# Nanobody variants against ribosomal protein bS6

The target was small ribosomal subunit protein bS6 from Clostridia.

Target sequence: MNKYELAMILSPVLDEEGRVEEVAKIQATLERFGAKIEKVDDWGKRKLAYEIKKVNEGFYSFTAFEAPADAPAEIESRMRIMENVLRYLIIRKEA

Starting nanobody, numbered sequentially: QVQLQESGGGLVQAGGSLRLSCAASGRTSNTYVMGWFRQAPGKEREFVATVLWVFGLAVYADFVKGRFTLSRDNAKNMVYLQMNSLKPEDTAVYYCGASKGIYEQADPVSFDYWGQGTQVTVSS

Folding the sequences together gives this model.
């Protein structure tokens, strides 16, 4: 099990219910690939430093988790095709 | 492995402007967040502004209220803090920090590297 951090930006067009549903879907994806979620920090809507897909704001969320070494690649393959995920980044933390 | 050097501090009248610079050198490929913190005498180091490189996410402390602008030059590994409409309560030593993580960008304990600091003094 390795320690990871996920940063993501969700589409600003999501309403509150849509955002809650999208976050839940992403958390389920993490858990599906063996992640143990340790902490979630929701920063809300923030202005972007530059445009992403013609928008200049988005919902920012950060997740600390532990997972098997092969989980990040699987998680990334799923998140890459999620329409409401504008950006994501998973990093591995040094032990 | 990462060295940070701040510059641009000094004495300025209330309402004035300063531009702080932070040069990063060494093994910077694994530093994902850089930013500015400040520390007034007798106080804890507090968050001012940070940026997550990959997203271009710049986050500012509430007290900034649009007065400060964080920018970067990726080619030169430089981070800048343009400070406008300065107030006496902005007086502090300003530190450049860098983190190998992306979580809790506003928390100084999450930062792995620090510069020496540059003094900003706002009079009046």
């Amino acid at each position: 099990m390795n320690k990871y951090e996920l940063a993501m930006i969700l589409s600003p067009v999501l309403d509150e219910e849509g955002r809650v549903e999208e976050v839940a879907k992403i958390q389920a994806t993490l858990e599906r690939f063996g992640a143990k979620i340790e902490k979630v920090d929701d920063w809300g809507k923030r202005k972007l430093a530059y445009e992403i897909k013609k928008v200049n704001e988005g919902f920012y969320s950060f997740t600390a988790f532990e997972a098997p070494a092969d989980a990040p690649a699987e998680i990334e393959s799923r998140m890459r095709i999620m329409e409401n995920v504008l950006r994501y980044l998973i990093i591995r933390k040094e032990a | 492995q990462v060295q940070l050097q701040e510059s641009g501090g000094g004495l300025v009248q209330a309402g004035g402007s300063l531009r702080l610079s932070c040069a990063a050198s060494g093994r910077t490929s694994n530093t994902y967040v850089m930013g500015w913190f400040r520390q007034a005498p007798g106080k804890e180091r507090e968050f001012v502004a940070t940026v997550l490189w990959v997203f271009g996410l710049a986050v500012y402390a509430d007290f900034v209220k649009g007065r400060f602008t964080l920018s970067r030059d990726n080619a030169k590994n430089m981070v800048y803090l343009q400070m406008n409409s300065l107030k006496p309560e902005d007086t502090a030593v300003y530190y450049c920090g860098a983190s190998k993580g992306i979580y809790e960008q506003a928390d100084p304990v999450s930062f792995d590297y620090w510069g020496q600091g540059t003094q900003v003094t706002v009079s009046s």

All structures and binding effects described here came from computation, not experiment.

Round 1. I102T/Y103F changed two CDR3 residues that made backbone hydrogen bonds to target Glu5. Ile102 also touched target Ala7, Leu89 and Ile91, while Tyr103 touched target Lys39, Asp41 and Phe62. Predicted binding was on par with the starting design, which remained the baseline. The pose shifted, Thr102 kept little contact, and Phe103 took over target Ala7, Leu89 and Ile91, possibly compensating for the isoleucine.

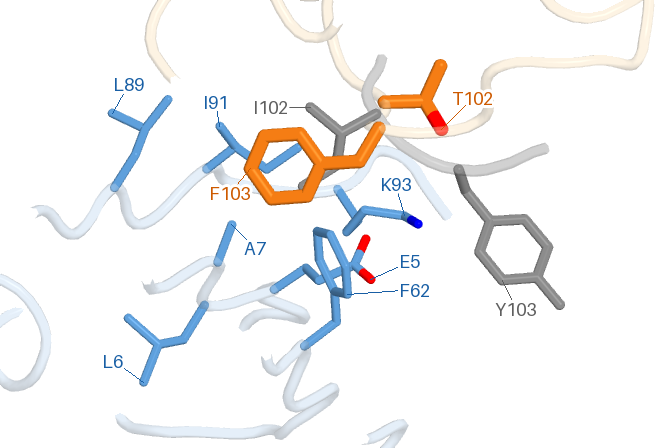
I102T/Y103F near target Glu5, Phe62 and Ile91, with the old binder overlaid on the new pose (old side chains gray, new orange, target blue). The close-ups each come from a single predicted structure, whose polar contacts are dashed; the description keeps to bonds found in a majority of the models.

Round 2. Y32L/L52Q replaced a CDR1 tyrosine resting on target Ile91 and a CDR2 leucine grazing target Ala7. The pair seemed to hurt modelled binding and was dropped. No reliable pose emerged, so contacts could not explain the loss.

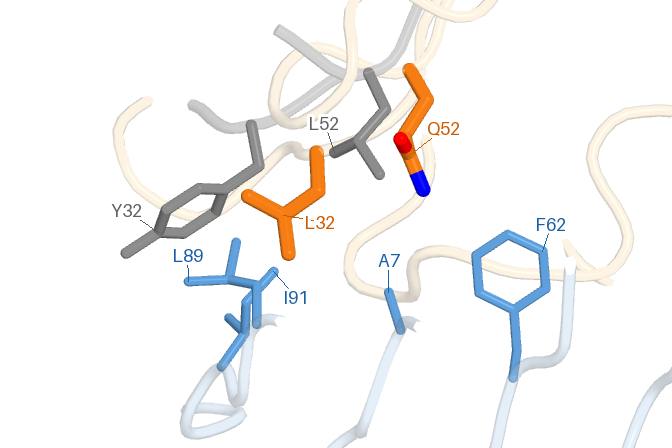
Y32L/L52Q beside target Ala7, Phe62, Leu89 and Ile91.

Round 3. G101D/Q105M altered CDR3, where Gly101 brushed target Glu5, Ile91 and Lys93, and Gln105 lay against target Trp43. Predicted target engagement was reduced, and the baseline stood. The variant could not be placed confidently, although repulsion between the aspartate and target Glu5 was a possible cause.

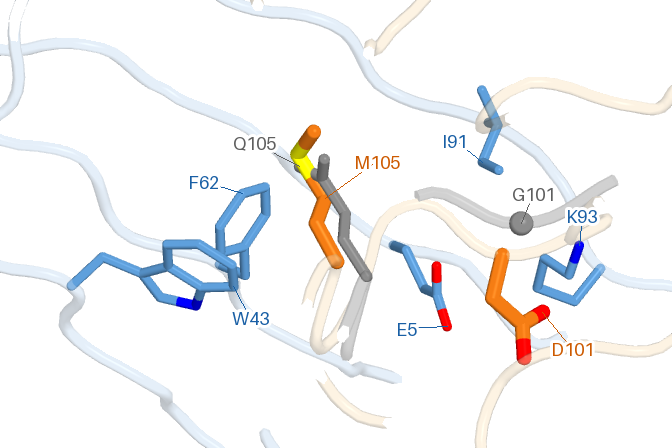
G101D/Q105M with target Glu5, Trp43, Ile91 and Lys93.

Round 4. Y32S/F55S/L57W spanned CDR1 and CDR2. Binder Tyr32 touched target Ile91, Leu57 touched target Tyr60, and Phe55 covered target Ala7 to Ile9 and Arg87 to Leu89. The variant underperformed the baseline in computed binding and was discarded. Its pose was uncertain, but a small polar serine probably could not replace a ring spanning two strands.

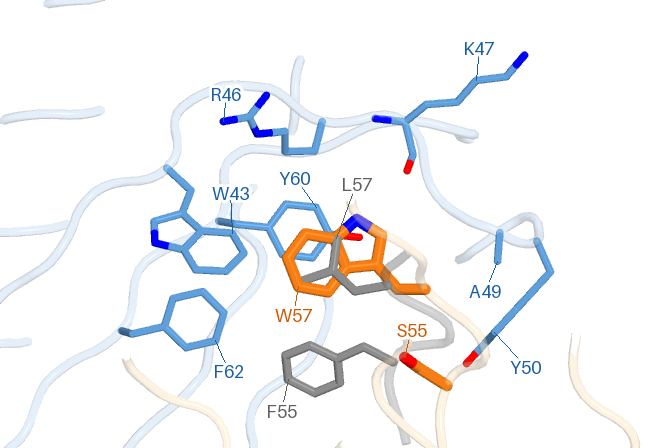
F55S/L57W laid onto the earlier pose, near target Arg46, Tyr50 and Tyr60.

Round 5. W53E/K100R/E104I replaced a CDR2 tryptophan with no steady contact, a CDR3 lysine grazing target Ile91, and a CDR3 glutamate salt-bridged to target Lys39. Predicted affinity rose far above the baseline, and all three swaps were kept. Binder Glu53 made a backbone hydrogen bond to target Tyr50, and Arg100 formed a salt bridge with target Glu94. Binder Ile104 packed against target Trp43 and Tyr60, bonding to the latter through its backbone. These aromatic rings plausibly suited a hydrophobic partner, though no swap was tested alone.

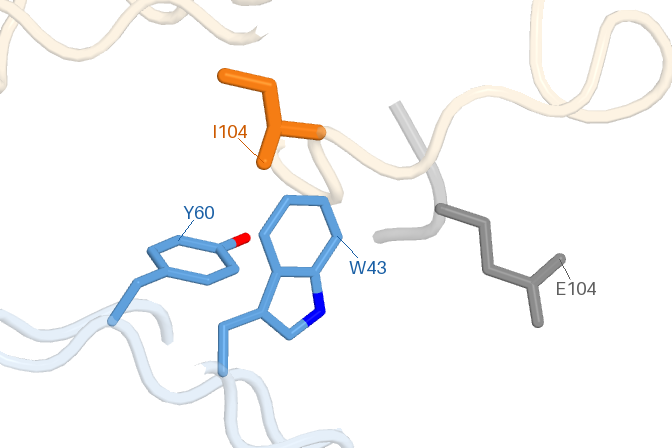
E104I beside target Trp43 and Tyr60, with the old binder overlaid on the new pose.

Round 6. F55Y/Y103M changed the CDR2 ring spanning two target strands and the CDR3 tyrosine, which now hydrogen-bonded to target Asp41. The variant was expected to bind far more weakly than the baseline and was set aside. Binder Tyr55 bonded to the backbone of target Tyr88 but lost target Ala7, Met8 and Leu89, while Met103 gained target Glu5 and lost target Asp41. The added hydroxyl may have fitted the greasy patch poorly, and methionine could not replace the side-chain hydrogen bond.

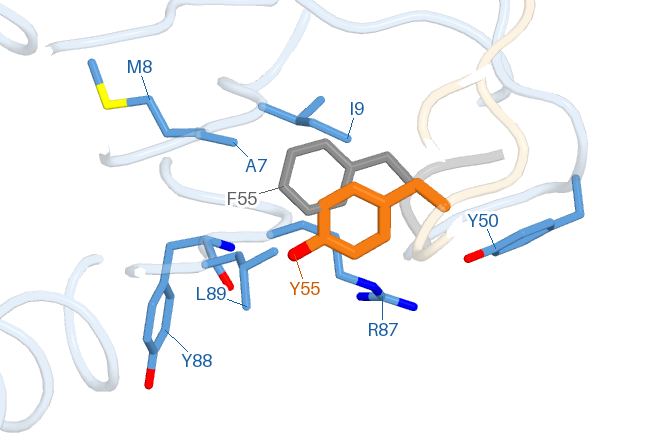
F55Y among target Ala7, Met8, Ile9, Arg87, Tyr88 and Leu89.

Round 7. R100K/G101N/Y103S replaced the CDR3 arginine paired with target Glu94, the adjacent glycine, and the tyrosine on target Lys39, Asp41 and Phe62. The swaps seemed to hurt predicted binding severely and were not kept. Binder Asn101 gained a hydrogen bond to target Lys93, but Lys100 lacked the salt bridge and Ser103 retained only target Phe62. The losses probably outweighed the gain.

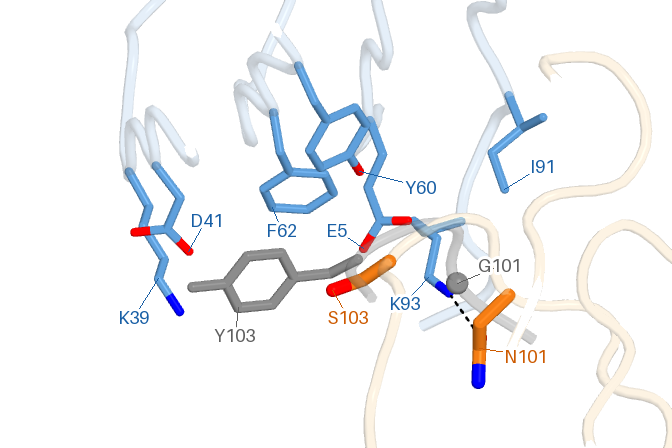
G101N/Y103S near target Lys39, Asp41, Phe62 and Lys93.

Round 8. I102K/Y103V replaced the same tyrosine and the binder isoleucine seated on target Glu5 to Ala7, Leu89 and Ile91. Computed engagement was greatly reduced, leaving the baseline unchanged. No dependable pose resulted. Placing a charge on a largely hydrophobic patch and removing the bond to target Asp41 were both plausible costs.

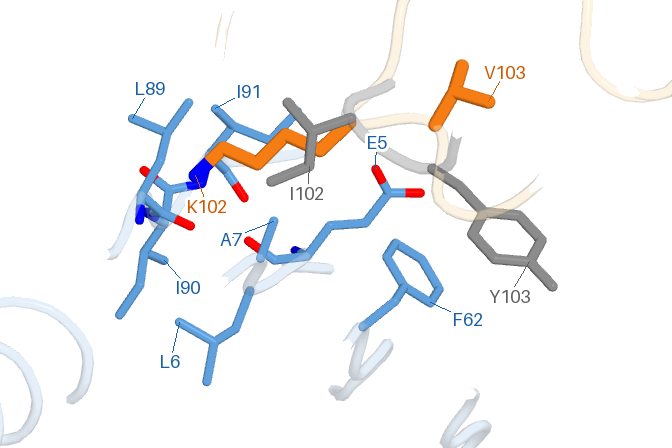
I102K/Y103V laid onto the earlier pose, near target Ala7, Phe62, Leu89 and Ile91.

Round 9. F55M/G101P exchanged the strand-spanning CDR2 phenylalanine and the CDR3 glycine lightly touching target Glu5, Ile91 and Lys93. Modelled binding fell well short of the baseline, and the pair was dropped. Binder Met55 reached the same residues as the ring, and Pro101 met target Ile91. However, the pose shifted and binder Tyr32 lost target Leu89 and Ile91, suggesting a poorer overall fit.

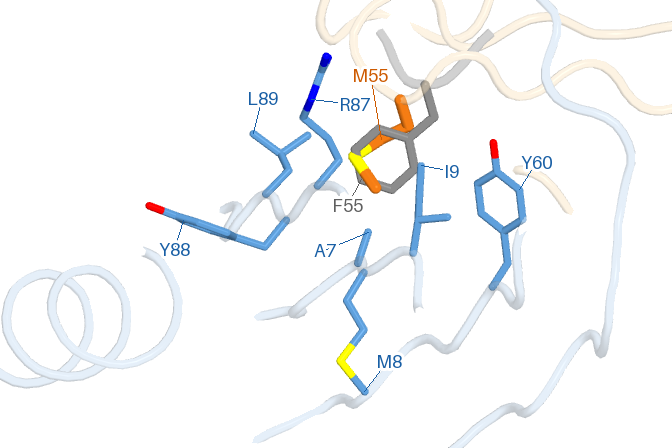
F55M with target Ala7, Ile9, Tyr60, Arg87 and Leu89.

Round 10. L57V/R100N/Q105I replaced the binder leucine on target Arg46 and Tyr60, the arginine paired with target Glu94, and the glutamine on target Trp43. Predicted affinity sank far below the baseline, which was retained. The new contacts were unresolved, but a short, neutral asparagine could not have preserved the salt bridge.

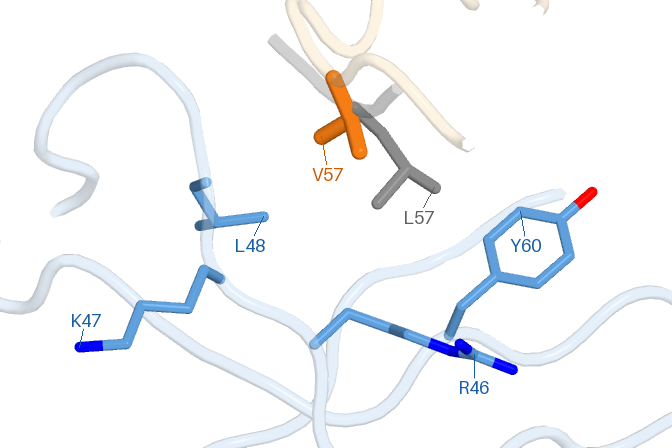
L57V laid onto the earlier pose, beside target Arg46, Lys47, Leu48 and Tyr60.

Round 11. G101S/I102L changed the CDR3 glycine skimming target Glu5 and the isoleucine on the patch around target Ala7, Leu89 and Ile91. The variant was expected to bind more strongly and became the baseline. Binder Ser101 hydrogen-bonded to target Glu5, Leu102 traded target Leu6 for Phe62 while keeping its backbone bonds, and Arg100 gained a backbone bond to target Lys93. A small donor beside the acid, a differently branched side chain, or both may have helped.

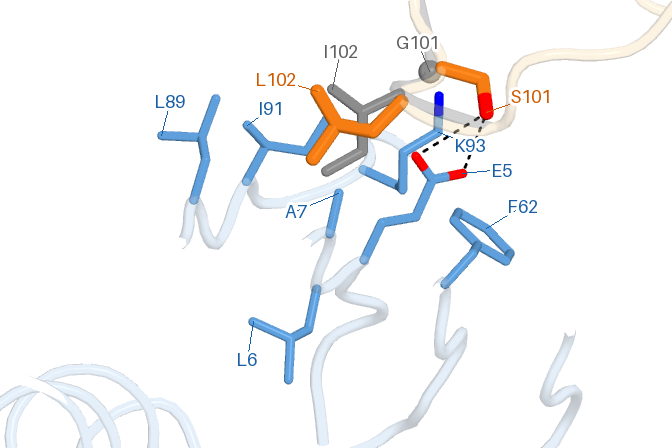
G101S/I102L near target Glu5, Ala7, Phe62, Ile91 and Lys93.

Round 12. V33I/A58M enlarged a CDR1 and a CDR2 residue, neither in steady contact with the target. The pair seemed to help computed binding and was carried forward. Binder Met58 reached target Ala49, Ile33 still lacked steady contact, and Phe55 lost target Leu89. The methionine's reach offered one explanation, although an indirect effect of Ile33 remained possible.

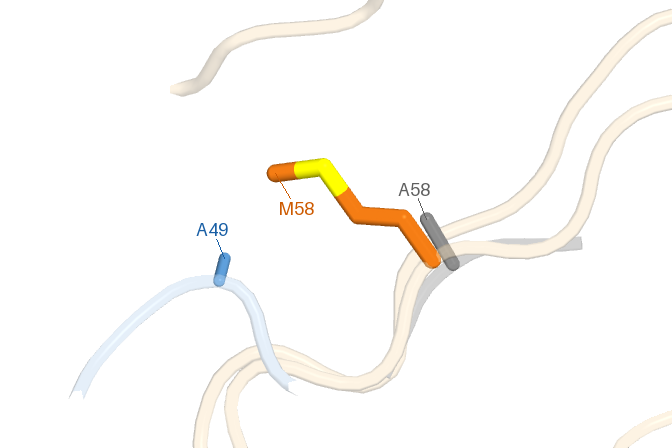
A58M beside target Ala49.

Round 13. E53V/L102I replaced the CDR2 glutamate whose backbone bonded to target Tyr50 and reverted the CDR3 leucine touching target Phe62. Predicted engagement was reduced, so neither swap was kept. Binder Val53 only grazed target Tyr50, and Ile102 contacted target Leu6 instead of Phe62. Either lost contact could have contributed.

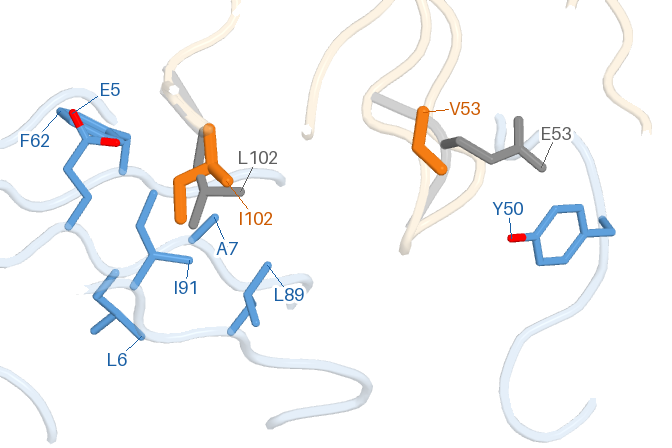
E53V/L102I with target Leu6, Tyr50, Phe62 and Leu89.

Round 14. L52F/G56S/L57Y enlarged three CDR2 residues. Both leucines touched target Tyr60, and the glycine's backbone bonded to target Ala49 and Tyr50. The variant greatly underperformed the baseline in modelled binding and was discarded. With no trustworthy pose, crowding against the target loop remained a conjecture.

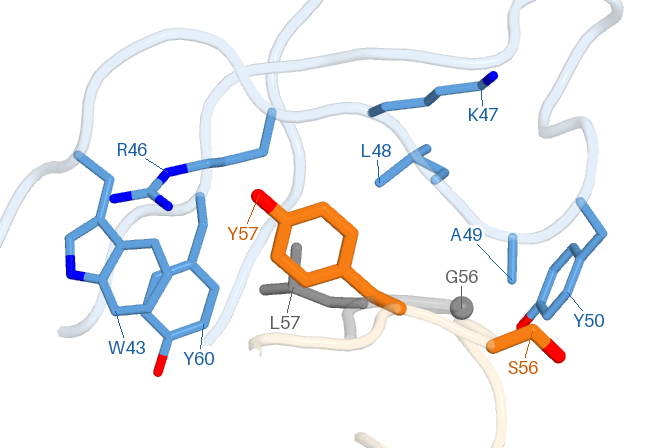
G56S/L57Y laid onto the earlier pose, near target Arg46, Ala49, Tyr50 and Tyr60.

Round 15. Y103I/I104M replaced the CDR3 tyrosine bonded to target Asp41 and the isoleucine on target Trp43 and Tyr60. Computed affinity dropped far below the baseline, which stood. Binder Ile103 lost target Lys39 and Asp41, Met104 lost target Tyr60, and Glu53 and Val54 lost their bonds to target Tyr50. A poorer CDR3 fit may thus have unsettled CDR2.

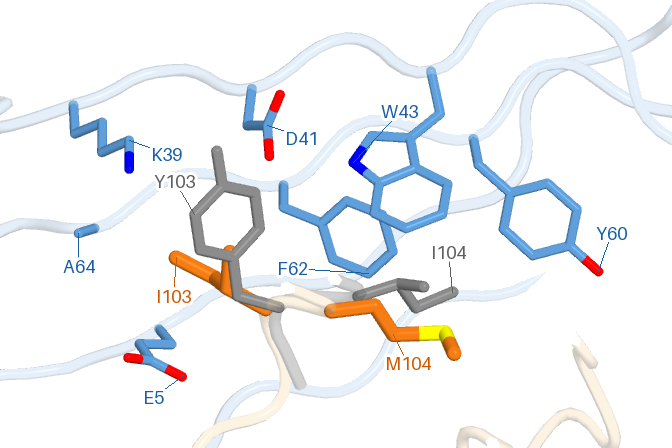
Y103I/I104M among target Lys39, Asp41, Trp43, Tyr60 and Phe62.

Round 16. L102M/I104V changed two CDR3 residues that lay on target Phe62 and Trp43, respectively, and bonded through their backbones to target Tyr60. Much weaker binding than the baseline was predicted, and the swaps were dropped. Binder Met102 still packed broadly and Val104 retained target Trp43, but both bonds to target Tyr60 disappeared. Side-chain shape, beyond hydrophobicity, appeared to matter.

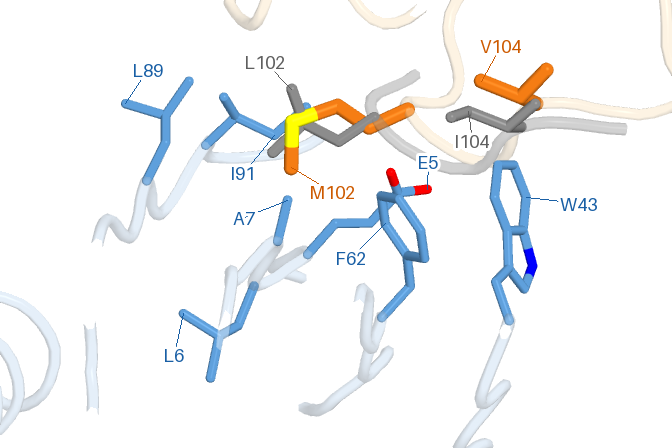
L102M/I104V near target Ala7, Trp43, Phe62 and Ile91.

Round 17. V54H/L102P/Y103F replaced a CDR2 valine backbone-bonded to target Tyr50 and Arg87, the CDR3 leucine backbone-bonded to target Glu5 and Tyr60, and the tyrosine bonded to target Asp41. The swaps seemed to hurt predicted binding greatly and were not adopted. No reliable pose was found. Proline lacks a backbone amide hydrogen and phenylalanine a hydroxyl, so lost hydrogen bonds were a plausible cause.

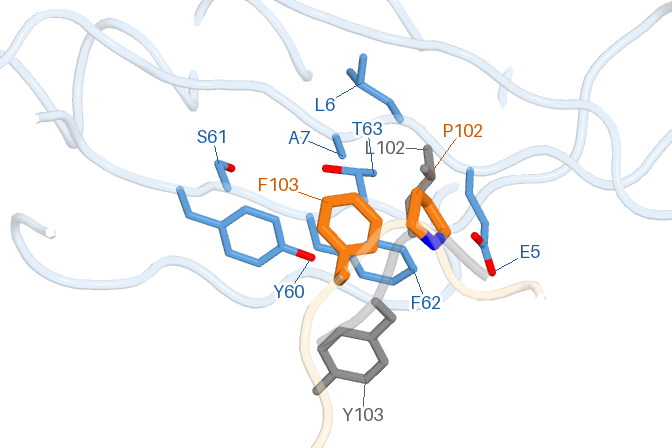
L102P/Y103F laid onto the earlier pose, near target Glu5, Tyr60 and Phe62.

The best design came from round 12 and carried V33I/W53E/A58M/K100R/G101S/I102L/E104I. Its interface was modelled confidently, and its predicted binding far exceeded that of the start.

Final sequence: QVQLQESGGGLVQAGGSLRLSCAASGRTSNTYIMGWFRQAPGKEREFVATVLEVFGLMVYADFVKGRFTLSRDNAKNMVYLQMNSLKPEDTAVYYCGASRSLYIQADPVSFDYWGQGTQVTVSS

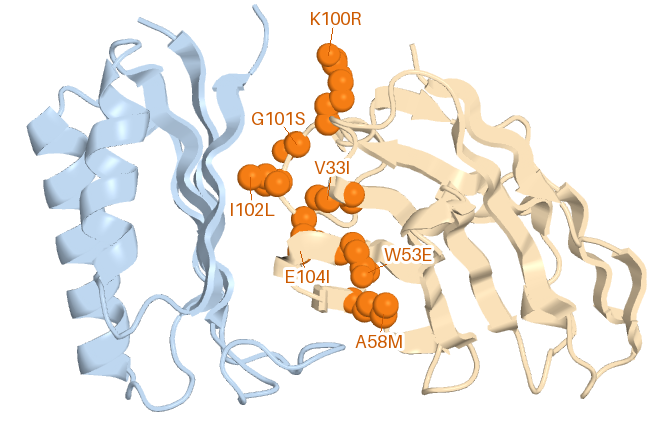
The final complex, with the target pale blue, the binder pale orange and side chains differing from the start as orange spheres.

Overall, the predictions favored hydrophobic cover of the target's strands, supported by hydrogen bonds. In CDR3, this meant Leu102 on target Ala7, Phe62, Leu89 and Ile91, Tyr103 bonded to target Asp41, and Ile104 against target Trp43 and Tyr60. Binder Arg100 and a small donor, Ser101, accompanied them near target Lys93 and Glu5. In CDR2, the favored arrangement had the Phe55 ring across two strands, the backbones of Glu53, Val54 and Gly56 bonded to target Tyr50, Leu52 and Leu57 on target Tyr60, and Met58 reaching target Ala49.

The predictions disfavored variants that replaced binder Phe55, enlarged positions 52, 56 and 57 together, put charge or proline at 101 or 102, or reshaped Ile104. Replacing binder Tyr103 was tolerated only in round 1, with phenylalanine and a shifted pose. Because every round combined swaps, these preferences for individual positions remained inferences.